The binder, a nanobody, covers a largely helical surface of a YdcH family protein from Thiotrichales. Acidic side chains are common there, mixed with a few basic ones, a hydrophobic patch and a short loop.

Target sequence: MFGESHDLAIEFPEYKERIHDLKMHDRHFAKLYDEHSEVDAQLHRIEQGIEVHADEFVETLKLRRLHLKDEMYGLIKQAAA

Starting binder: QVQLVESGGGLVQPGGSLRLSCAASGFLSRVSILSWVRQAPGEGFEWVSSIFRDGVSVDGDSAKGRFTTSRDDAKNTLYLQMSNLQPEDTGVYYCATGAPLSRDDPSSSWGQGTQVTVSS

Computed backbone of the complex, before any changes:
Amino acid sequence: MFGESHDLAIEFPEYKERIHDLKMHDRHFAKLYDEHSEVDAQLHRIEQGIEVHADEFVETLKLRRLHLKDEMYGLIKQAAA
Amino acid sequence: QVQLVESGGGLVQPGGSLRLSCAASGFLSRVSILSWVRQAPGEGFEWVSSIFRDGVSVDGDSAKGRFTTSRDDAKNTLYLQMSNLQPEDTGVYYCATGAPLSRDDPSSSWGQGTQVTVSS
């Protein structure tokens, strides 16, 4: 059950160690990571056909997932500098 | 484990207003998606609205322009302000974690519901 993973470490393998470090030591990053996981899980259920939701709700979830990824990516780049 | 209890339902005339509350027994700030879901007699569940941790909300078609969803994580409470209520809004209103459309979903917590009746 691993088809569409949106895990940040999978998408940015060159930052895998930095991502792990931030998850363990930065409370703000950890909250963003957790929220991303919750949103992604909801989208996964919709994409599997388990739940049917209005298009606007689905699009909002996708935008939030993207926003969370972008914010975390910015934090990863700052920490790598 | 979040336990949820809805309140604020009642009988109201068409065009009236109600404010529903959903009290949580856990830290609501740990829950990123909260939703209001309703069920009219003899019907399935209808998604009403969802709200994210940052306060951004998304309304279902039945709620747009009439209902406002908010959360106060310091008070562990989710709110639904309803206005211009109509008879078709009658039903049991539930709060839930995530955005479930079935009580069979083990990943979501549901309250027991509060009855809203709109009748002249």

Residues are numbered sequentially along each chain, not by an antibody scheme. All structures and effects on binding described here are computed, not measured in a laboratory. Each candidate edits the current lead, which at first is the starting binder.

## Candidate 1

Q: Is S50P/F52L/D59N positive, negative or null for affinity?

A: Negative, the prediction says. In the lead's CDR2, S50 rests against target F57, F52 lies across target T60, L61 and R64, and D59 only grazes target E56. The candidate has no reliable pose. Proline may strain the backbone and leucine offers less surface than a ring, but their effects cannot be separated here.

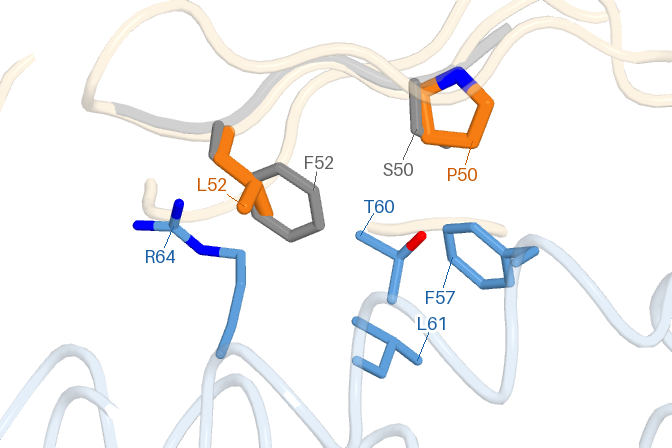
F52L and S50P laid onto the earlier pose near target F57, T60, L61 and R64, with old side chains gray, new ones orange and target residues blue. Throughout, dashed lines are the polar contacts of just the one model drawn; a bond that most other predictions lack is treated as absent in the text.

## Candidate 2

Q: How does D105E alter the way the binder recognises the target?

A: Predicted recognition worsens. D105, in CDR3, forms a salt bridge with target R45 while sitting close to the negative target E51. Glutamate keeps the charge, yet no dependable pose emerges. Its extra reach may fit poorly between these opposite charges.

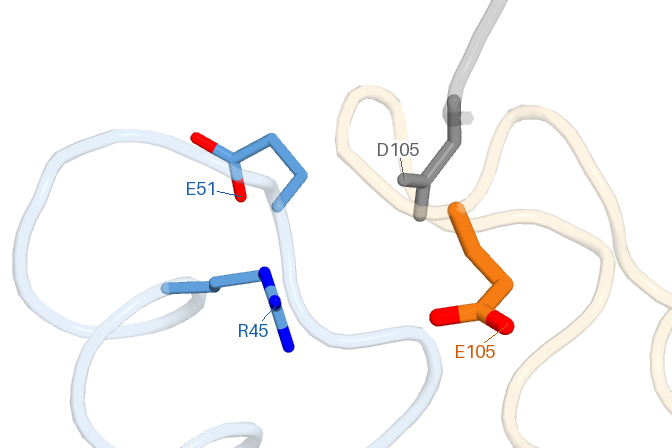
D105E beside target R45 and E51.

## Candidate 3

Q: Could you tell me whether L101M/D105Q/S107W is likely to hurt the interaction?

A: Yes, it is predicted to hurt. In the lead's CDR3, L101 leans on target H53, D105 pairs with target R45, and S107 brushes that same arginine. Glutamine cannot form the salt bridge and tryptophan adds considerable bulk, but with no trustworthy pose the cause stays open.

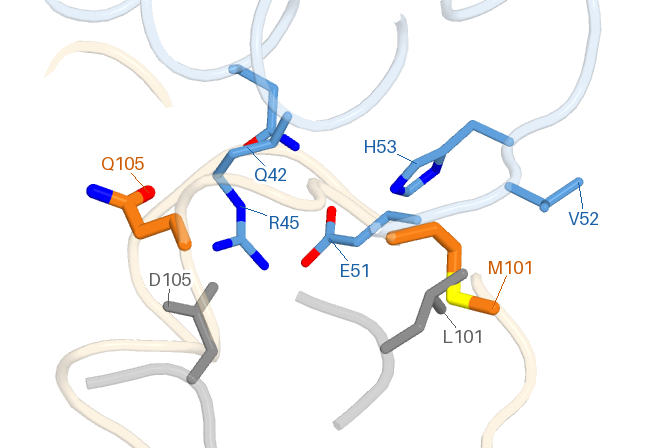
L101M and D105Q laid onto the earlier pose near target Q42, R45, E51, V52 and H53.

## Candidate 4

Q: If the current lead acquires S107R, which way does binding move?

A: Upward, in the model. Where serine hardly reaches target R45, arginine lies against it and forms a salt bridge with target E51. Binder D54 also gains packing on target R64. These gains apparently outweigh the like charge of R45 and the loss of backbone hydrogen bonds from binder S32 and A99. S107R is carried forward.

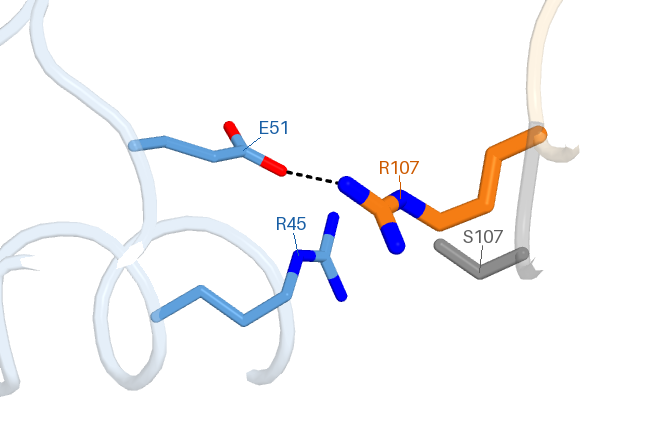
S107R with target R45 and E51.

## Candidate 5

Q: S32N/D59S/L101V would impair recognition of the target. True?

A: Not true; recognition is predicted to improve. In CDR1, S32 touches target E35 and hydrogen-bonds to target E38. N32 keeps both contacts and adds a hydrogen bond to target D34, as suits an amide facing acids. V101 settles against target H53, whereas L101 in the current lead only skims target V52. Position 59 stays marginal. The edits share the credit, and all three are kept.

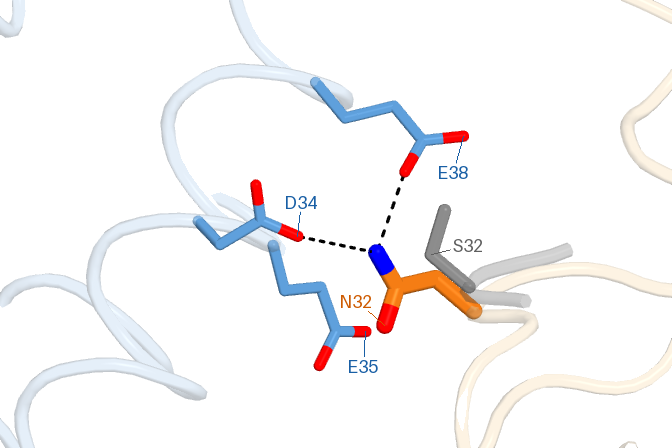
S32N with target D34, E35 and E38.

## Candidate 6

Q: How would you rate N32S/S59D/V101I for affinity: positive, negative or null?

A: Strongly negative, by prediction. The lead's N32 bonds to target D34 and E38, and its V101 meets target H53; the candidate has no credible pose. Positions 32 and 59 merely revert, so it differs from the previous lead only by isoleucine in place of leucine at 101. That suggests shape matters there.

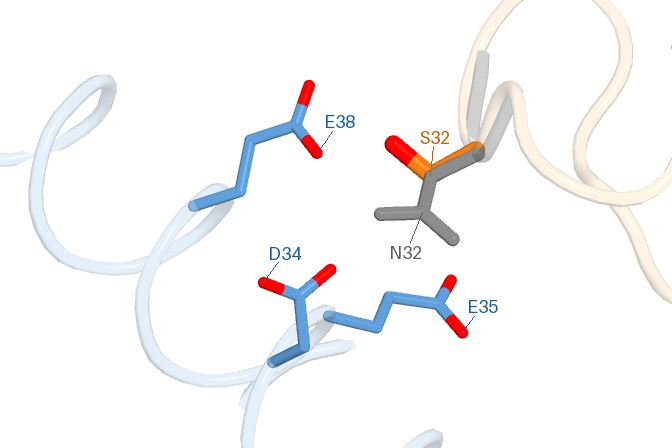
N32S laid onto the earlier pose near target D34, E35 and E38.

## Candidate 7

Q: What does D54V do to recognition of the target?

A: Modelled recognition worsens. D54, in CDR2, forms a salt bridge with target R64. Valine still touches that arginine but offers it no opposite charge, and binder R53 loses its packing on target K31. Nonpolar contact seems a poor substitute for the ion pair.

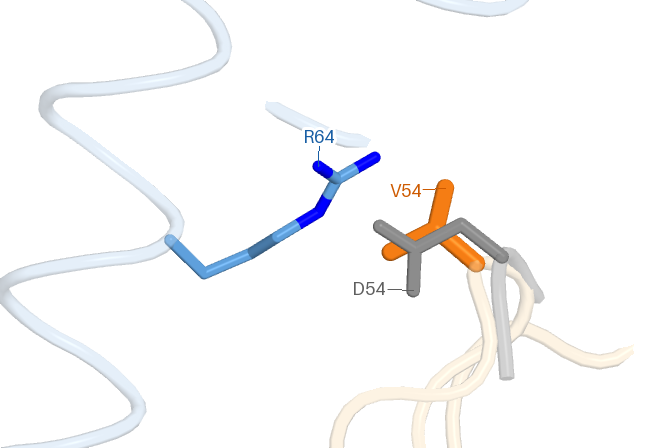
D54V beside target R64.

## Candidate 8

Q: Is R53M/D54T/R107G likely to hurt the interaction?

A: Yes, the predicted harm is large. The lead's salt bridges from R53, D54 and R107 to target E35, R64 and E51, respectively, all disappear, and the pose shifts. M53 lies against target D34 and E35, T54 hydrogen-bonds to target E35 and R64, and G107 has no lasting contact. Binder N32 also loses its bond to target E38. The new contacts apparently cannot replace the old.

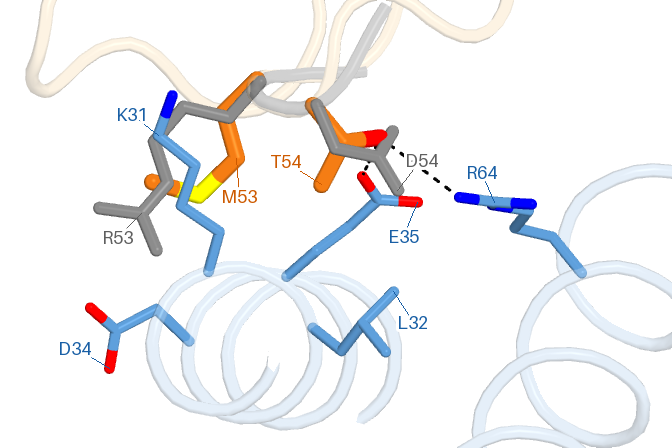
D54T and R53M, with the old binder laid onto the new pose, near target K31, L32, D34, E35 and R64.

## Candidate 9

Q: Suppose the current lead takes on I33Y. Where does binding go?

A: Up, according to the prediction. In this lead, I33 of CDR1 only grazes target Q42 and L61. Tyrosine fits against target E38, V39 and L61 and hydrogen-bonds to Q42, so a large ring with a polar tip seems to suit this mixed surface. Binder V101 gains contact with target E51, though binder R53 loses its salt bridge to target E35. I33Y joins the lead.

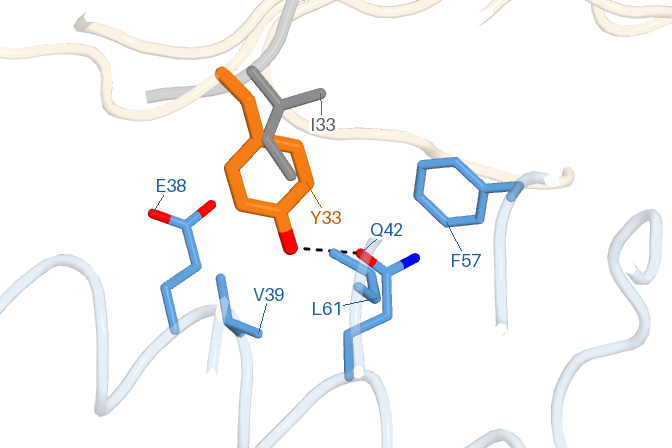
I33Y among target E38, V39, Q42, F57 and L61.

## Candidate 10

Q: True or false: N32L/S50V/D54N would impair recognition?

A: True, and the predicted impairment is severe. Leucine cannot make N32's hydrogen bonds to target D34 and E38, and asparagine lacks the charge that pairs D54 with target R64. Valine adds bulk where S50 meets target F57. No convincing pose remains, and any of these changes could contribute.

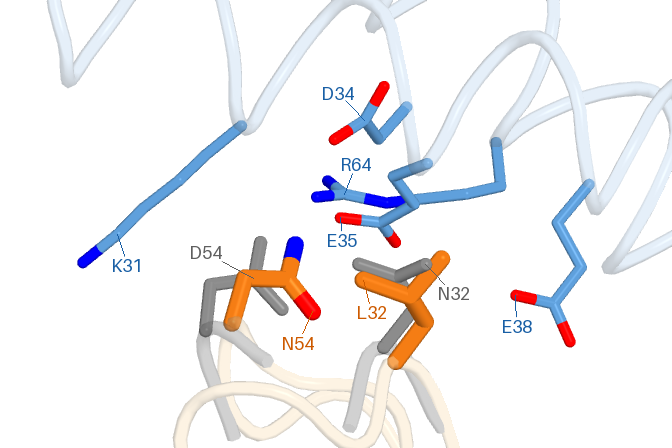
N32L and D54N near target K31, D34, E35, E38 and R64.

## Candidate 11

Q: Does Y33D/A99N/R107E rate as positive, negative or null for affinity?

A: The prediction is sharply negative. Acids replace Y33, next to target E38, and R107, the partner of target E51, so repulsion is plausible at both sites. Asparagine enlarges A99 of CDR3, which touches target F57 and bonds through its backbone to target Q42 and H53. The model finds no firm placement for this candidate.

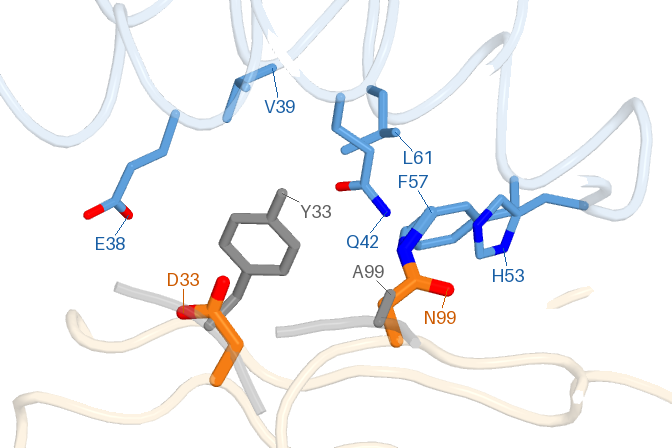
A99N and Y33D near target E38, V39, Q42, H53, F57 and L61.

## Candidate 12

Q: How does recognition change with N32G/Y33T/S50G?

A: It is predicted to worsen greatly. All three side chains shrink, removing the amide that bonds to target D34 and E38, the ring over target V39 and L61, and the serine against target F57. The pose becomes uncertain, perhaps because too little surface is left to anchor it.

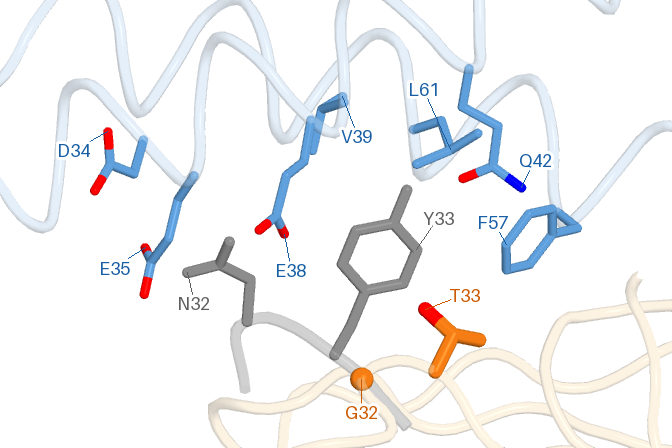
Y33T and N32G near target D34, E35, E38, V39, Q42, F57 and L61.

## Candidate 13

Q: Would you expect F52L to hurt the interaction?

A: Yes, it is expected to hurt badly. F52 spans target T60, L61 and R64, and this edit alone leaves the binder without a reliable pose. Leucine is also hydrophobic, so the broad, flat ring is probably what counts. The same edit may help explain candidate 1.

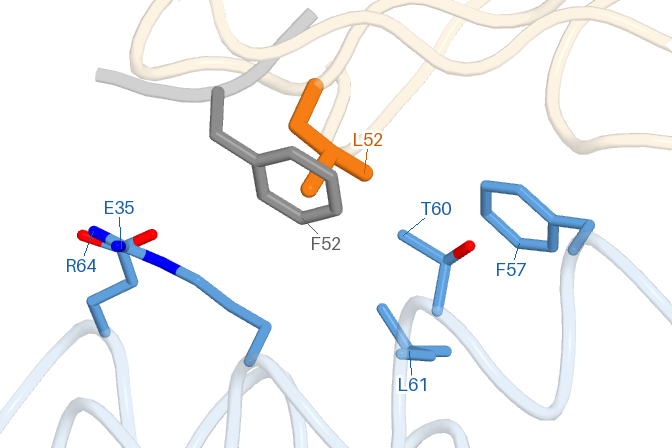
F52L near target E35, F57, T60, L61 and R64.

## Candidate 14

Q: Were the current lead to gain V101Q, which direction would binding move?

A: Probably nowhere; predicted binding stays about flat. Glutamine keeps valine's contacts with target E51 and H53 and adds a hydrogen bond to the backbone of target V52. That bond may only repay the cost of ordering a flexible, polar side chain. The lead keeps V101.

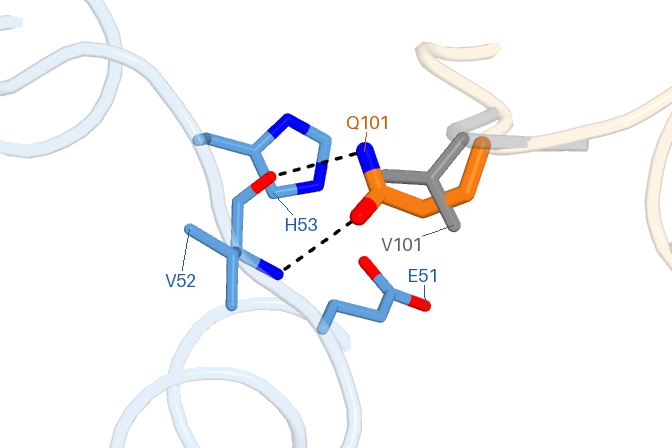
V101Q with target E51, V52 and H53.

## Candidate 15

Q: R53F/A99P/V101I would impair recognition. Is that so?

A: It is, with a large predicted loss. Phenylalanine removes R53's like charge near target K31, but proline has no backbone NH and may disrupt A99's bonds to target Q42 and H53. Isoleucine replaces the valine against target E51 and H53. With no dependable pose, no single cause stands out.

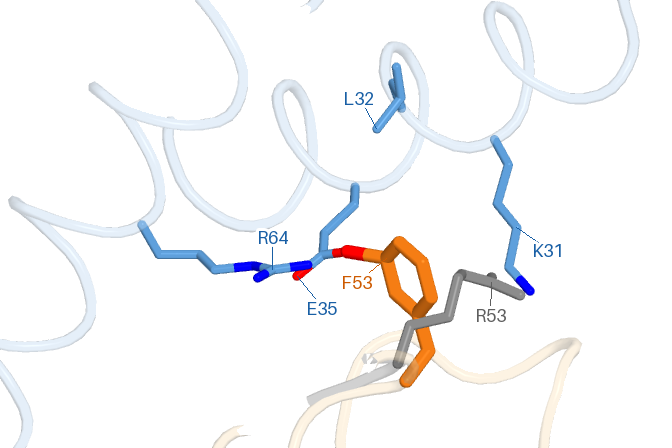
R53F near target K31, L32, E35 and R64.

## Candidate 16

Q: For affinity, is Y33L/A99V/D105L positive, negative or null?

A: Heavily negative, as computed. L33 touches target F57 but gives up tyrosine's contacts with target E38, V39, Q42 and L61. V99 rests on target Q42 and H53 without alanine's backbone hydrogen bonds. L105 removes a like charge near target E51 but finds no stable partner. The lost packing and hydrogen bonds probably outweigh that relief.

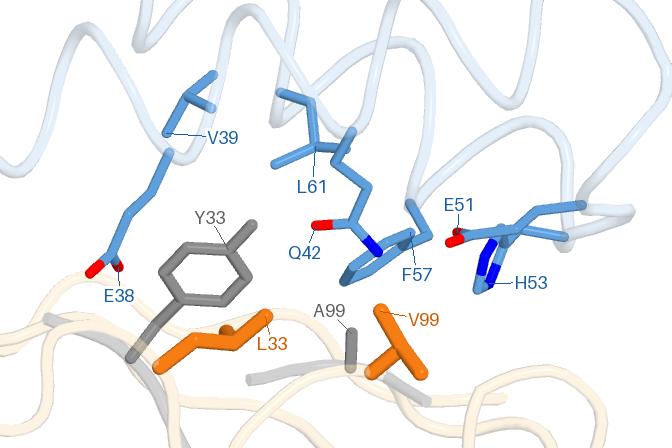
Y33L and A99V near target E38, V39, Q42, E51, H53, F57 and L61.

## Candidate 17

Q: How does V101L affect the binder's recognition of the target?

A: Predicted recognition falls steeply. Valine contacts target E51 and H53, whereas leucine contacts H53 and A54. Both side chains that fare well in this lead, valine and glutamine, touch E51, though so small a change in contacts does not fully explain the drop. The result suggests that L101V contributes to candidate 5's gain.

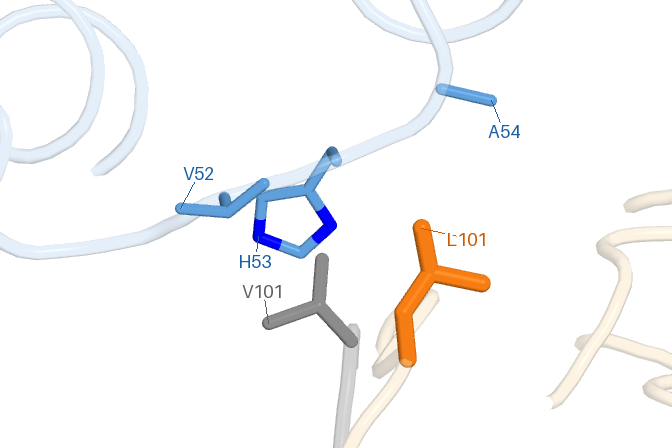
V101L, with the old binder laid onto the new pose, near target V52, H53 and A54.

## What the target wants

The best design overall is candidate 9, which carries S32N/I33Y/D59S/L101V/S107R. Its predicted binding is far better than the starting binder's, and its modelled interface is moderately confident.

Final binder: QVQLVESGGGLVQPGGSLRLSCAASGFLSRVNYLSWVRQAPGEGFEWVSSIFRDGVSVSGDSAKGRFTTSRDDAKNTLYLQMSNLQPEDTGVYYCATGAPVSRDDPRSSWGQGTQVTVSS

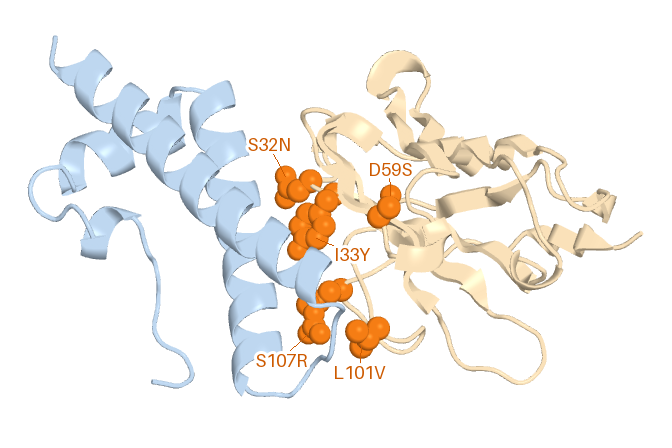
The final complex, with the target pale blue, the binder pale orange and side chains that differ from the start as orange spheres.

The predictions favor aromatic rings at two binder positions: F52 over target T60, L61 and R64, and Y33 over target V39 and L61 with a hydrogen bond to Q42. They also favor opposite charges, with binder D54 facing target R64 and binder R107 facing target E51. Valine or glutamine suits binder position 101, beside target E51 and H53.

With less direct evidence, they favor a hydrogen-bonding amide at binder position 32, facing target D34 and E38, and keeping the small S50 and A99 against target F57. The framework residues W47, on target F57, and K64, paired with target E56, also contribute contacts but are untested.

The predictions argue against leucine at binder position 52, leucine or isoleucine at 101, and removing the charge at 54. Smaller residues at 33 and prolines at 50 or 99 also fare poorly, though only in combinations. Even seemingly conservative swaps such as D105E can be costly in the model.